# Fitting a helical minibinder to a PDZ domain-containing protein

How does a helix grip a surface that is only partly oily? Our target, a PDZ domain-containing protein from Archelosauria, offers strands that mix nonpolar and polar side chains, bordered by loops bearing acidic groups and exposed backbone. A binder must displace water here and make up for the hydrogen bonds that go with it. All the structures and binding effects are computed, not measured, and could be mistaken.

Here is the target: LVYNIISYSKVTDDSQLQEVDICIPHADVTSNLTLIEAAGQICVSYWKGPYRLGCIFHHGDHIVAVNDLRTQSIDEVSLFVSRSMRKEVKLTVRRIPDSDIFHIKGCSCS

And here is the starting minibinder: SLRDMLQHLLAILEIKYGENPAYQRLSDEVMGARSNREIRRAFRRFVREVEAAGLDSRMARKVYRYALRMLAREEARQAAAQGANQ

Folding the sequences together gives this model.
Amino acid sequence: LVYNIISYSKVTDDSQLQEVDICIPHADVTSNLTLIEAAGQICVSYWKGPYRLGCIFHHGDHIVAVNDLRTQSIDEVSLFVSRSMRKEVKLTVRRIPDSDIFHIKGCSCS
Amino acid sequence: SLRDMLQHLLAILEIKYGENPAYQRLSDEVMGARSNREIRRAFRRFVREVEAAGLDSRMARKVYRYALRMLAREEARQAAAQGANQ
Repeated sequence: LVYNIISYSKVTDDSQLQEVDICIPHADVTSNLTLIEAAGQICVSYWKGPYRLGCIFHHGDHIVAVNDLRTQSIDEVSLFVSRSMRKEVKLTVRRIPDSDIFHIKGCSCS
Repeated sequence: SLRDMLQHLLAILEIKYGENPAYQRLSDEVMGARSNREIRRAFRRFVREVEAAGLDSRMARKVYRYALRMLAREEARQAAAQGANQ
């Protein structure tokens, strides 16, 4: 189950951002994820999720959709998350290739 | 694109250093740069400015190293394309 929480689109070109789908429990989105607007994008600035979920977010990941609904502001992300009745929320992020060097501090990745 | 990736790297730095005036200078220089040399200089100067301010420079140095690799890859792709068109 944990192995199915992250899905990358196939990316064969390291000159482009990757699009990644991350599905996590609704409570973890609301409680453990912090977003900030930076460089015109909705970015993950902090993730303190349960150890069983691991380092599923990298510093600077850009949120572009919640449950496949495109978002243009943190308020929209919050609204779409709050209106979701699903046990898990799907977040679509744009991620820079080889971004694991930008681990959120304190995150355990194996 | 290279521009999208540079904007992504700037976002990472804004998250940690955005309250420092050096960040806005970096952002302006990178997005307005006319050459990869200017981009490399801008990121290196930013690392120096972060360190001079007494701030934790680890993220700035990670982003700088990433930018150097990214630009080198782009230059290698361009050189290969120029050889194919000669």

The binder meets the target with helices 1 and 4. Each step mutates the working design, meaning the best one so far, and is judged against it. Residues belong to the binder unless I call them the target's.

## Along helices 1 and 4

We begin with p.Ala11Pro and p.Ile12Thr. In helix 1, Ala11 rests on target Ala38, and Ile12 on target His59, Gly60 and Phe102. The result is predicted to be a far looser binder than the working design. It finds no reliable placement, plausibly because proline disrupts the helix while threonine offers less nonpolar surface.

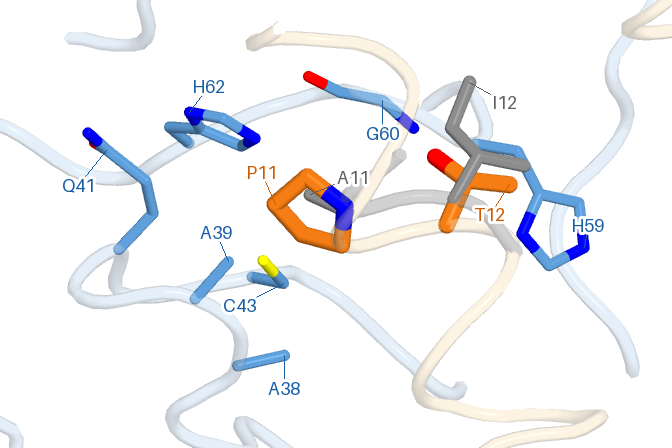
Here are p.Ala11Pro and p.Ile12Thr, old side chains gray and new ones orange, with target residues including Ala38, His59 and Gly60 in blue. Here and below, any dashes link polar atoms that lie close in one sampled model; the description keeps to bonds found in a majority of the models.

Step 2 pairs p.Glu14Val with p.Tyr66Asn. Glu14 touches target Ala38 and hydrogen-bonds to the backbone of target Ala39. Tyr66, in helix 4, covers target Ile96, Ile101 and Phe102 and bonds to the backbone of target Pro97. With these mutations, predicted binding would be severely compromised. No dependable complex emerges, so we cannot tell which loss matters more.

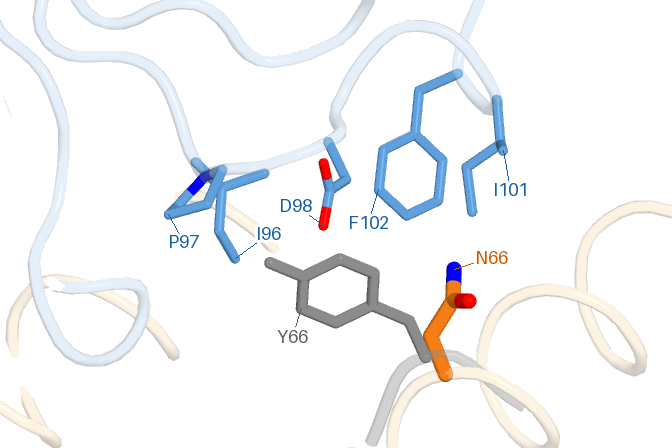
The p.Tyr66Asn mutation is overlaid on the earlier pose, beside target Ile96, Pro97 and Phe102.

Step 3 brings p.Gln7Tyr and p.Arg73Lys. Gln7 hydrogen-bonds to the backbone of target Ala39, while Arg73 forms salt bridges with target Asp14 and Asp98. As modeled, the pair appears to impair binding greatly. The binder's position becomes uncertain. Lysine keeps the charge, so its shorter reach or tyrosine's bulk may be responsible.

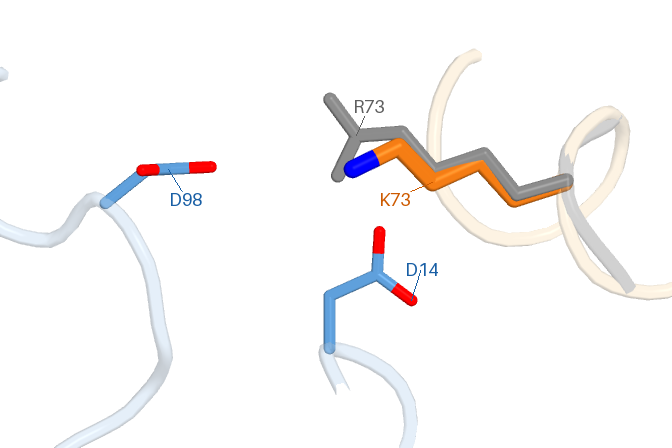
The p.Arg73Lys mutation is overlaid on the earlier pose, near target Asp14 and Asp98.

## The strand face and the acidic loops

Step 4 makes p.Leu2Ala and p.Ile15Ala. Leu2 has no lasting contact, whereas Ile15 lies against target Cys43 and Ser45. The predicted effect on binding is unfavorable. Ala2 stays clear of the target, Ala15 only grazes target Ile36, and Gln7 loses its hydrogen bond. Alanine is probably too short to cover these strands.

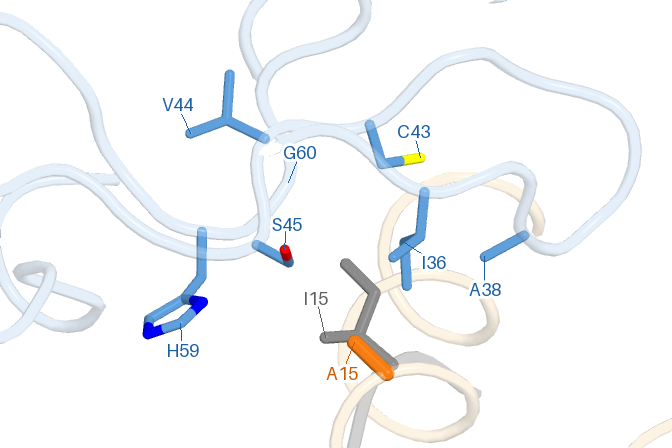
We see p.Ile15Ala with target Ile36, Cys43 and Ser45.

In step 5 it is p.Asp4Met and p.Ile15Thr that we evaluate. Asp4 brushes target Leu17 and Arg94, and Ile15 sits on the strands. The variant is expected to bind far more loosely. Met4 settles against target Leu17 and Arg94, while Thr15 meets target Ile36 instead of Cys43 and Ser45. A hydroxyl may suit that patch poorly, though methionine could share the blame.

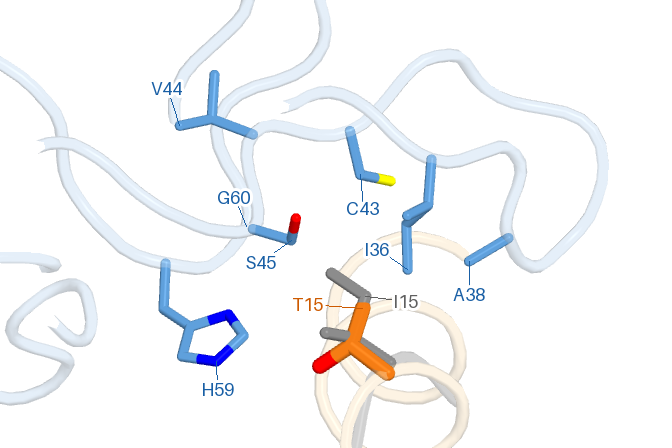
This is p.Ile15Thr among target Ile36, Ala38 and Cys43.

Step 6 applies p.Tyr66Asp and p.Arg73Gln, replacing the ring over target Ile96 and the arginine paired with target Asp14 and Asp98. Binding would be badly compromised, the prediction says. The binder shifts, with Asp66 scarcely reaching target Ile96 and Gln73 resting on target Gln16. Making helix 4 more negative beside acidic loops is a likely cost.

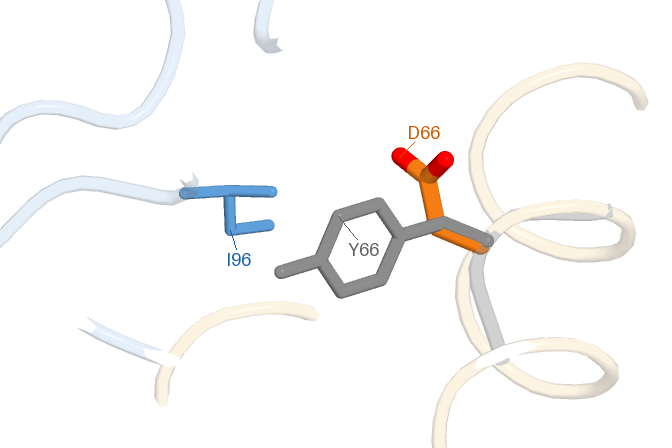
The p.Tyr66Asp mutation appears beside target Ile96, with the old binder laid onto the new pose.

Step 7 combines p.Ile15Thr and p.Arg73Glu, altering both the strand contact and those salt bridges. The modeled pair appears to impair binding sharply. Thr15 again meets target Ile36, and Glu73 makes no stable contact, perhaps repelled by the target's aspartates. Arg69 picks up target Asp98, but Arg77 lets go of target Asp14.

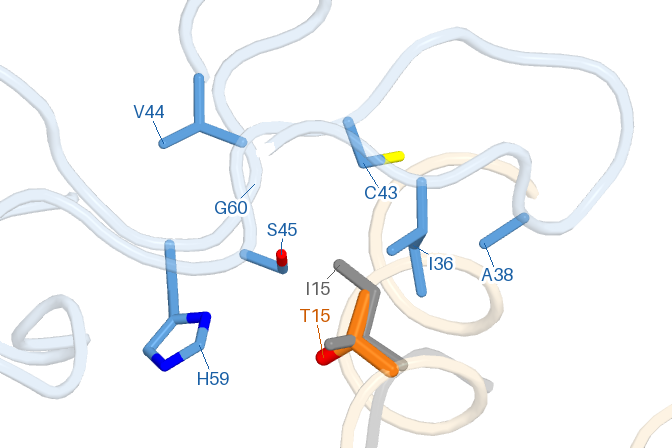
Here p.Ile15Thr is drawn with target Ile36, Cys43 and Ser45.

Step 8 makes p.Ile15Val and p.Tyr66Phe, trimming the side chain on target Cys43 and Ser45 and removing the hydroxyl bonded to target Pro97. The computed call is unfavorable. Phe66 still covers target Ile96, Ile101 and Phe102, without the hydrogen bond, while Val15 only skims the strands. Since Met5 also leaves target Ile96 and Pro97, small trims may unsettle the wider fit.

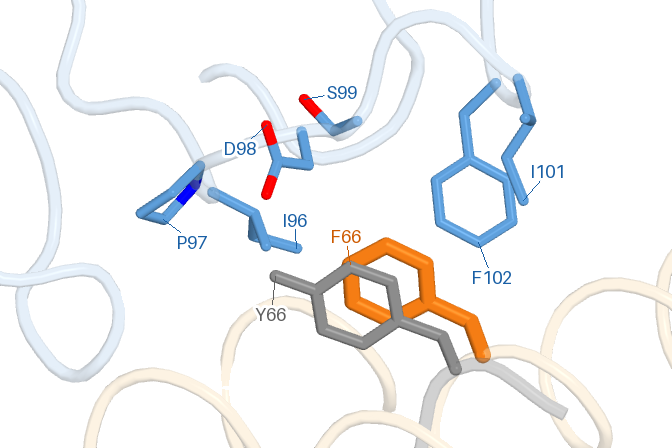
We see p.Tyr66Phe with target Ile96, Pro97, Ile101 and Phe102.

## Around target Gly60 and Ile96

Step 9 introduces p.His8Gln and p.Lys62Val. His8 sits against target Leu17, Gly60, Arg95 and Ile96. Lys62 touches target Phe102 and bonds to the backbone of target Ile101. The result is predicted to be a looser binder. Gln8 gains hydrogen bonds to target His62 and the backbones of target Gly60 and Arg94, while Val62 touches target Ile101 and Phe102 without lysine's bond. The new bonds may not repay that loss and the cost of shedding water.

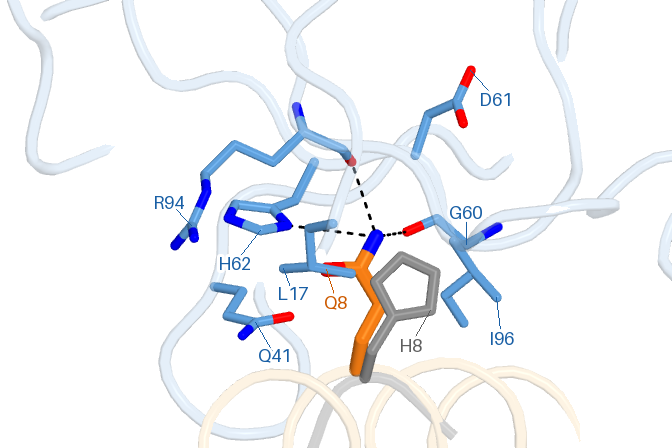
This is p.His8Gln among target Gly60, His62 and Arg94.

Step 10 makes p.His8Thr and p.Tyr66Leu, replacing rings that both lean on target Ile96. With these mutations, binding would be expected to improve. Thr8 keeps target Leu17, Gly60 and Ile96, adds target His62 and hydrogen-bonds to target Gln41. Leu66 retains only target Ile96. A compact polar residue may fit position 8 well, although neither mutation is tested alone. Both enter the working design.

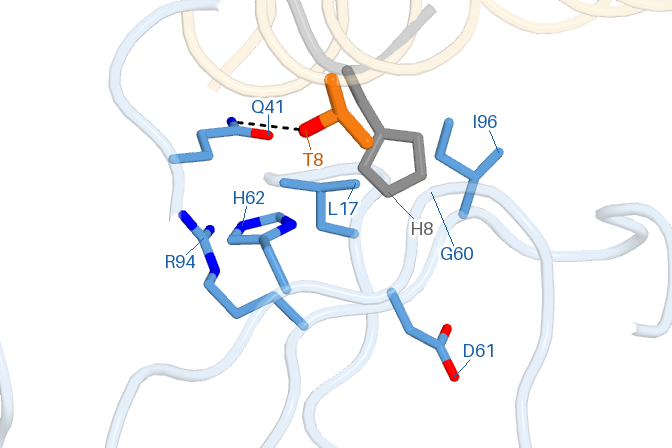
Here p.His8Thr is drawn with target Leu17, Gln41, His62 and Ile96.

Step 11 tries p.Glu14Tyr and p.Leu66Lys. Glu14 bonds to the backbone of target Ala39, and Leu66 touches target Ile96. In the model, these appear to impair binding. Tyr14 stays on target Ala38 but loses the bond, while Lys66 trades target Ile96 for a hydrogen bond to the backbone of target Pro97. Either loss could explain the decline.

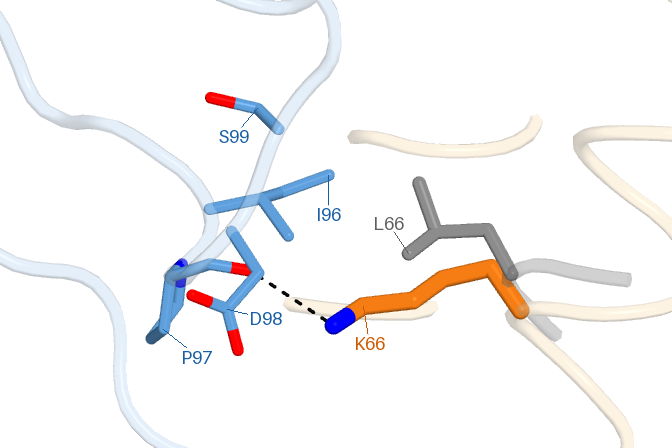
We see p.Leu66Lys beside target Ile96, Pro97 and Asp98.

## The target's Ser15 loop and neighboring strands

Step 12 evaluates p.Asp4Pro and p.Met59Leu. Asp4 now forms a salt bridge with target Arg94, and Met59 touches target His59. The predicted call is neutral, so the working design stays. Pro4 rests on target Ser15, and Leu59 has no persistent partner. The old contacts seem dispensable or compensated, and proline is generally easier to accommodate in a helix's first turn.

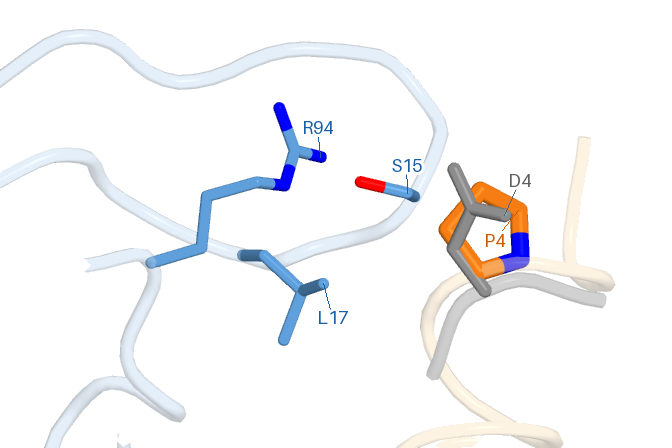
This is p.Asp4Pro with target Ser15, Leu17 and Arg94.

In step 13 it is p.Asn20Gly and p.Met70Arg that we examine. Asn20 occupies a loop without lasting target contact, while Met70, in helix 4, lies on target Gln16, Ile96 and Pro97. The result is predicted to be a tighter binder, and both mutations carry forward. Arg70 touches target Ser15 and hydrogen-bonds to its backbone. Its charge may suit the acidic surroundings, though Gly20, still off the target, could help the loop turn.

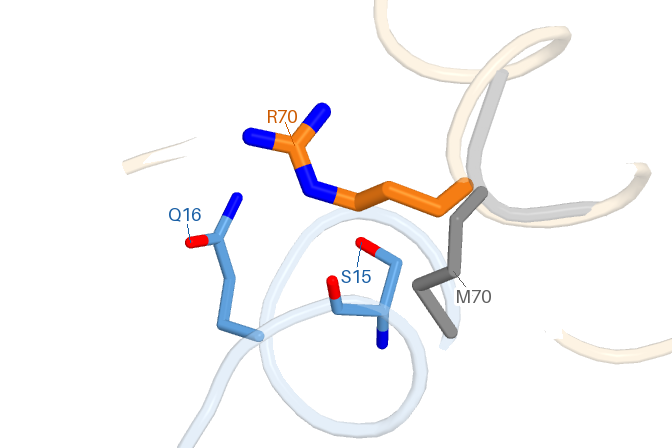
The p.Met70Arg mutation appears beside target Ser15 and Gln16, with the old binder laid onto the new pose.

Step 14 pairs p.Ala11Pro with p.Ile15His. Ala11 meets target Ala38, and Ile15 now spans target Ile36, Ala38 and Cys43. If these were made, predicted binding would be severely compromised. No credible docking remains. As in step 1, a mid-helix proline may distort the backbone, and histidine brings a polar ring to a nonpolar patch.

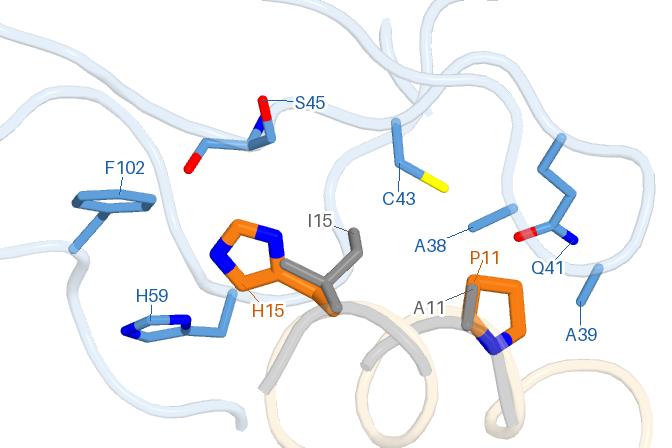
Both p.Ile15His and p.Ala11Pro are overlaid on the earlier pose, near target Ala38, Cys43 and Ser45.

Step 15 makes p.Gln7Asp and p.Thr8Tyr. Gln7 only brushes target Ala39 and Gln41, whereas Thr8 nestles among target Leu17, Gly60, His62 and Ile96. What is modeled appears to impair binding greatly. The binder cannot be placed with confidence. Tyrosine may overfill threonine's space, though the new charge at position 7 could also matter.

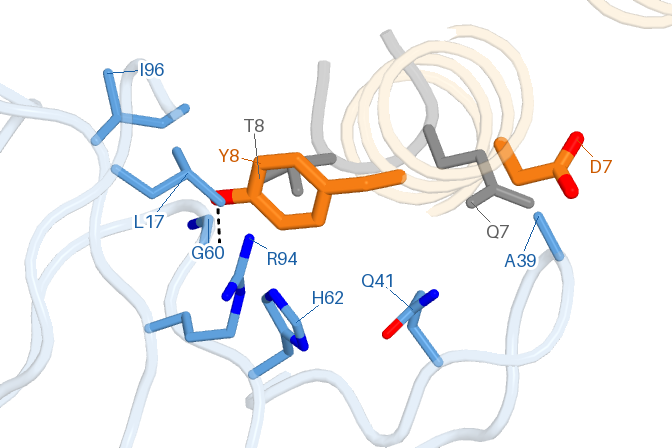
We see p.Thr8Tyr and p.Gln7Asp with target Ala39, Gln41, Gly60 and His62.

Step 16 evaluates p.Ala11Asn and p.Arg70Glu, at the contacts with target Ala38 and Ser15 respectively. The computed call is strongly unfavorable. Again there is no trustworthy arrangement to inspect. Asparagine may crowd the helix's close approach, and glutamate may be repelled by the acidic loops.

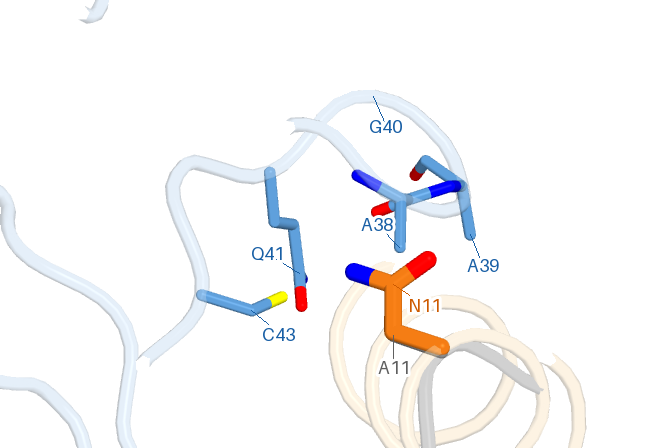
The p.Ala11Asn mutation is overlaid on the earlier pose, beside target Ala38, Ala39 and Gln41.

Step 17 introduces p.Asp4Glu and p.Thr8Leu, where Asp4 pairs with target Arg94 and Thr8 bonds to target Gln41. The resulting binder is predicted to be far looser. Glu4 keeps the salt bridge, but Leu8 loses target Gln41 and Gly60, and Leu9 and Leu66 come off target Ile96. This suggests that leucine, bulkier and unable to make threonine's hydrogen bond, disturbs the seating of both helices.

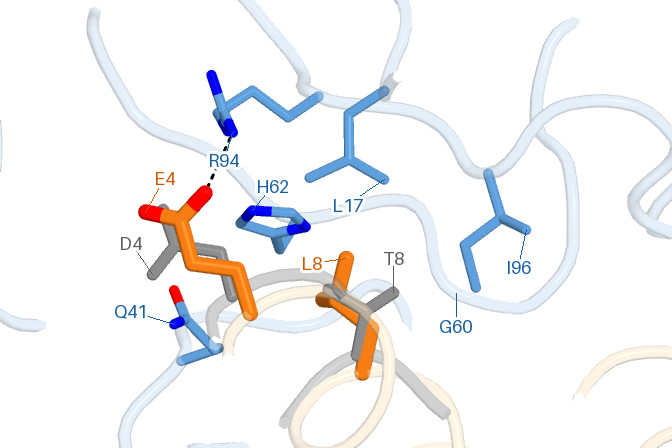
Here p.Thr8Leu and p.Asp4Glu are drawn with target Gln41, Arg94 and Ile96.

Step 18 makes p.Leu2Val and p.Lys16Gln, at helix 1 positions with no sustained target contact. With them, binding would be expected to improve, and both are kept. Val2 just grazes target Gln16, and the binder's Gln16 stays off the interface. Elsewhere, Arg70 gains contact with target Gln16, and Glu74 hydrogen-bonds to target Ser15. The mutated residues' own contacts do not explain the gain, which may be indirect.

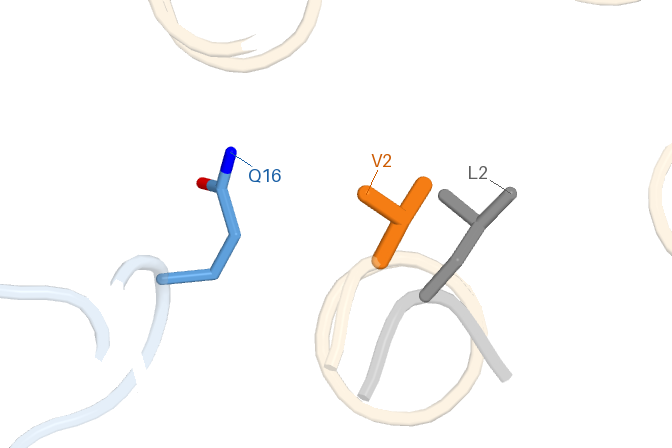
This is p.Leu2Val beside target Gln16.

## The whole interface

The best design overall carries p.Leu2Val, p.His8Thr, p.Lys16Gln, p.Asn20Gly, p.Tyr66Leu and p.Met70Arg. It is predicted to bind far better than the start, with a confidently modeled interface.

Its sequence is: SVRDMLQTLLAILEIQYGEGPAYQRLSDEVMGARSNREIRRAFRRFVREVEAAGLDSRMARKVYRLALRRLAREEARQAAAQGANQ

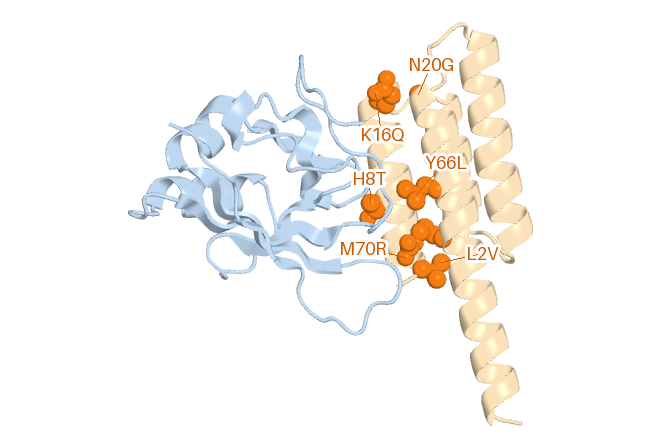
The final complex shows the target in pale blue, the binder in pale orange, and side chains that differ from the start as orange spheres.

So what does this target want? On helix 1, the predictions favor a compact hydrogen-bonding residue at position 8, with threonine reaching target Gln41. They favor a small alanine at 11 against target Ala38, and isoleucines at 12, over target His59 and Gly60, and at 15, over target Ile36, Ala38 and Cys43. Glu14 supplies a hydrogen bond to the backbone of target Ala39.

Around target Ile96, they favor nonpolar cover from Met5, Leu9 and Leu66. Along helix 4 they favor positive charge, with Lys62 meeting target Asp100, and Arg69 and Arg70 meeting target Asp98.

Because the mutations come in pairs, these preferences remain inferences. With that caution, the predictions argue against proline in the middle of helix 1, bulky nonpolar or aromatic replacements for Thr8, shorter or polar residues at 15, strongly polar residues at 66, and acids at 70 or 73, facing the target's acidic loops.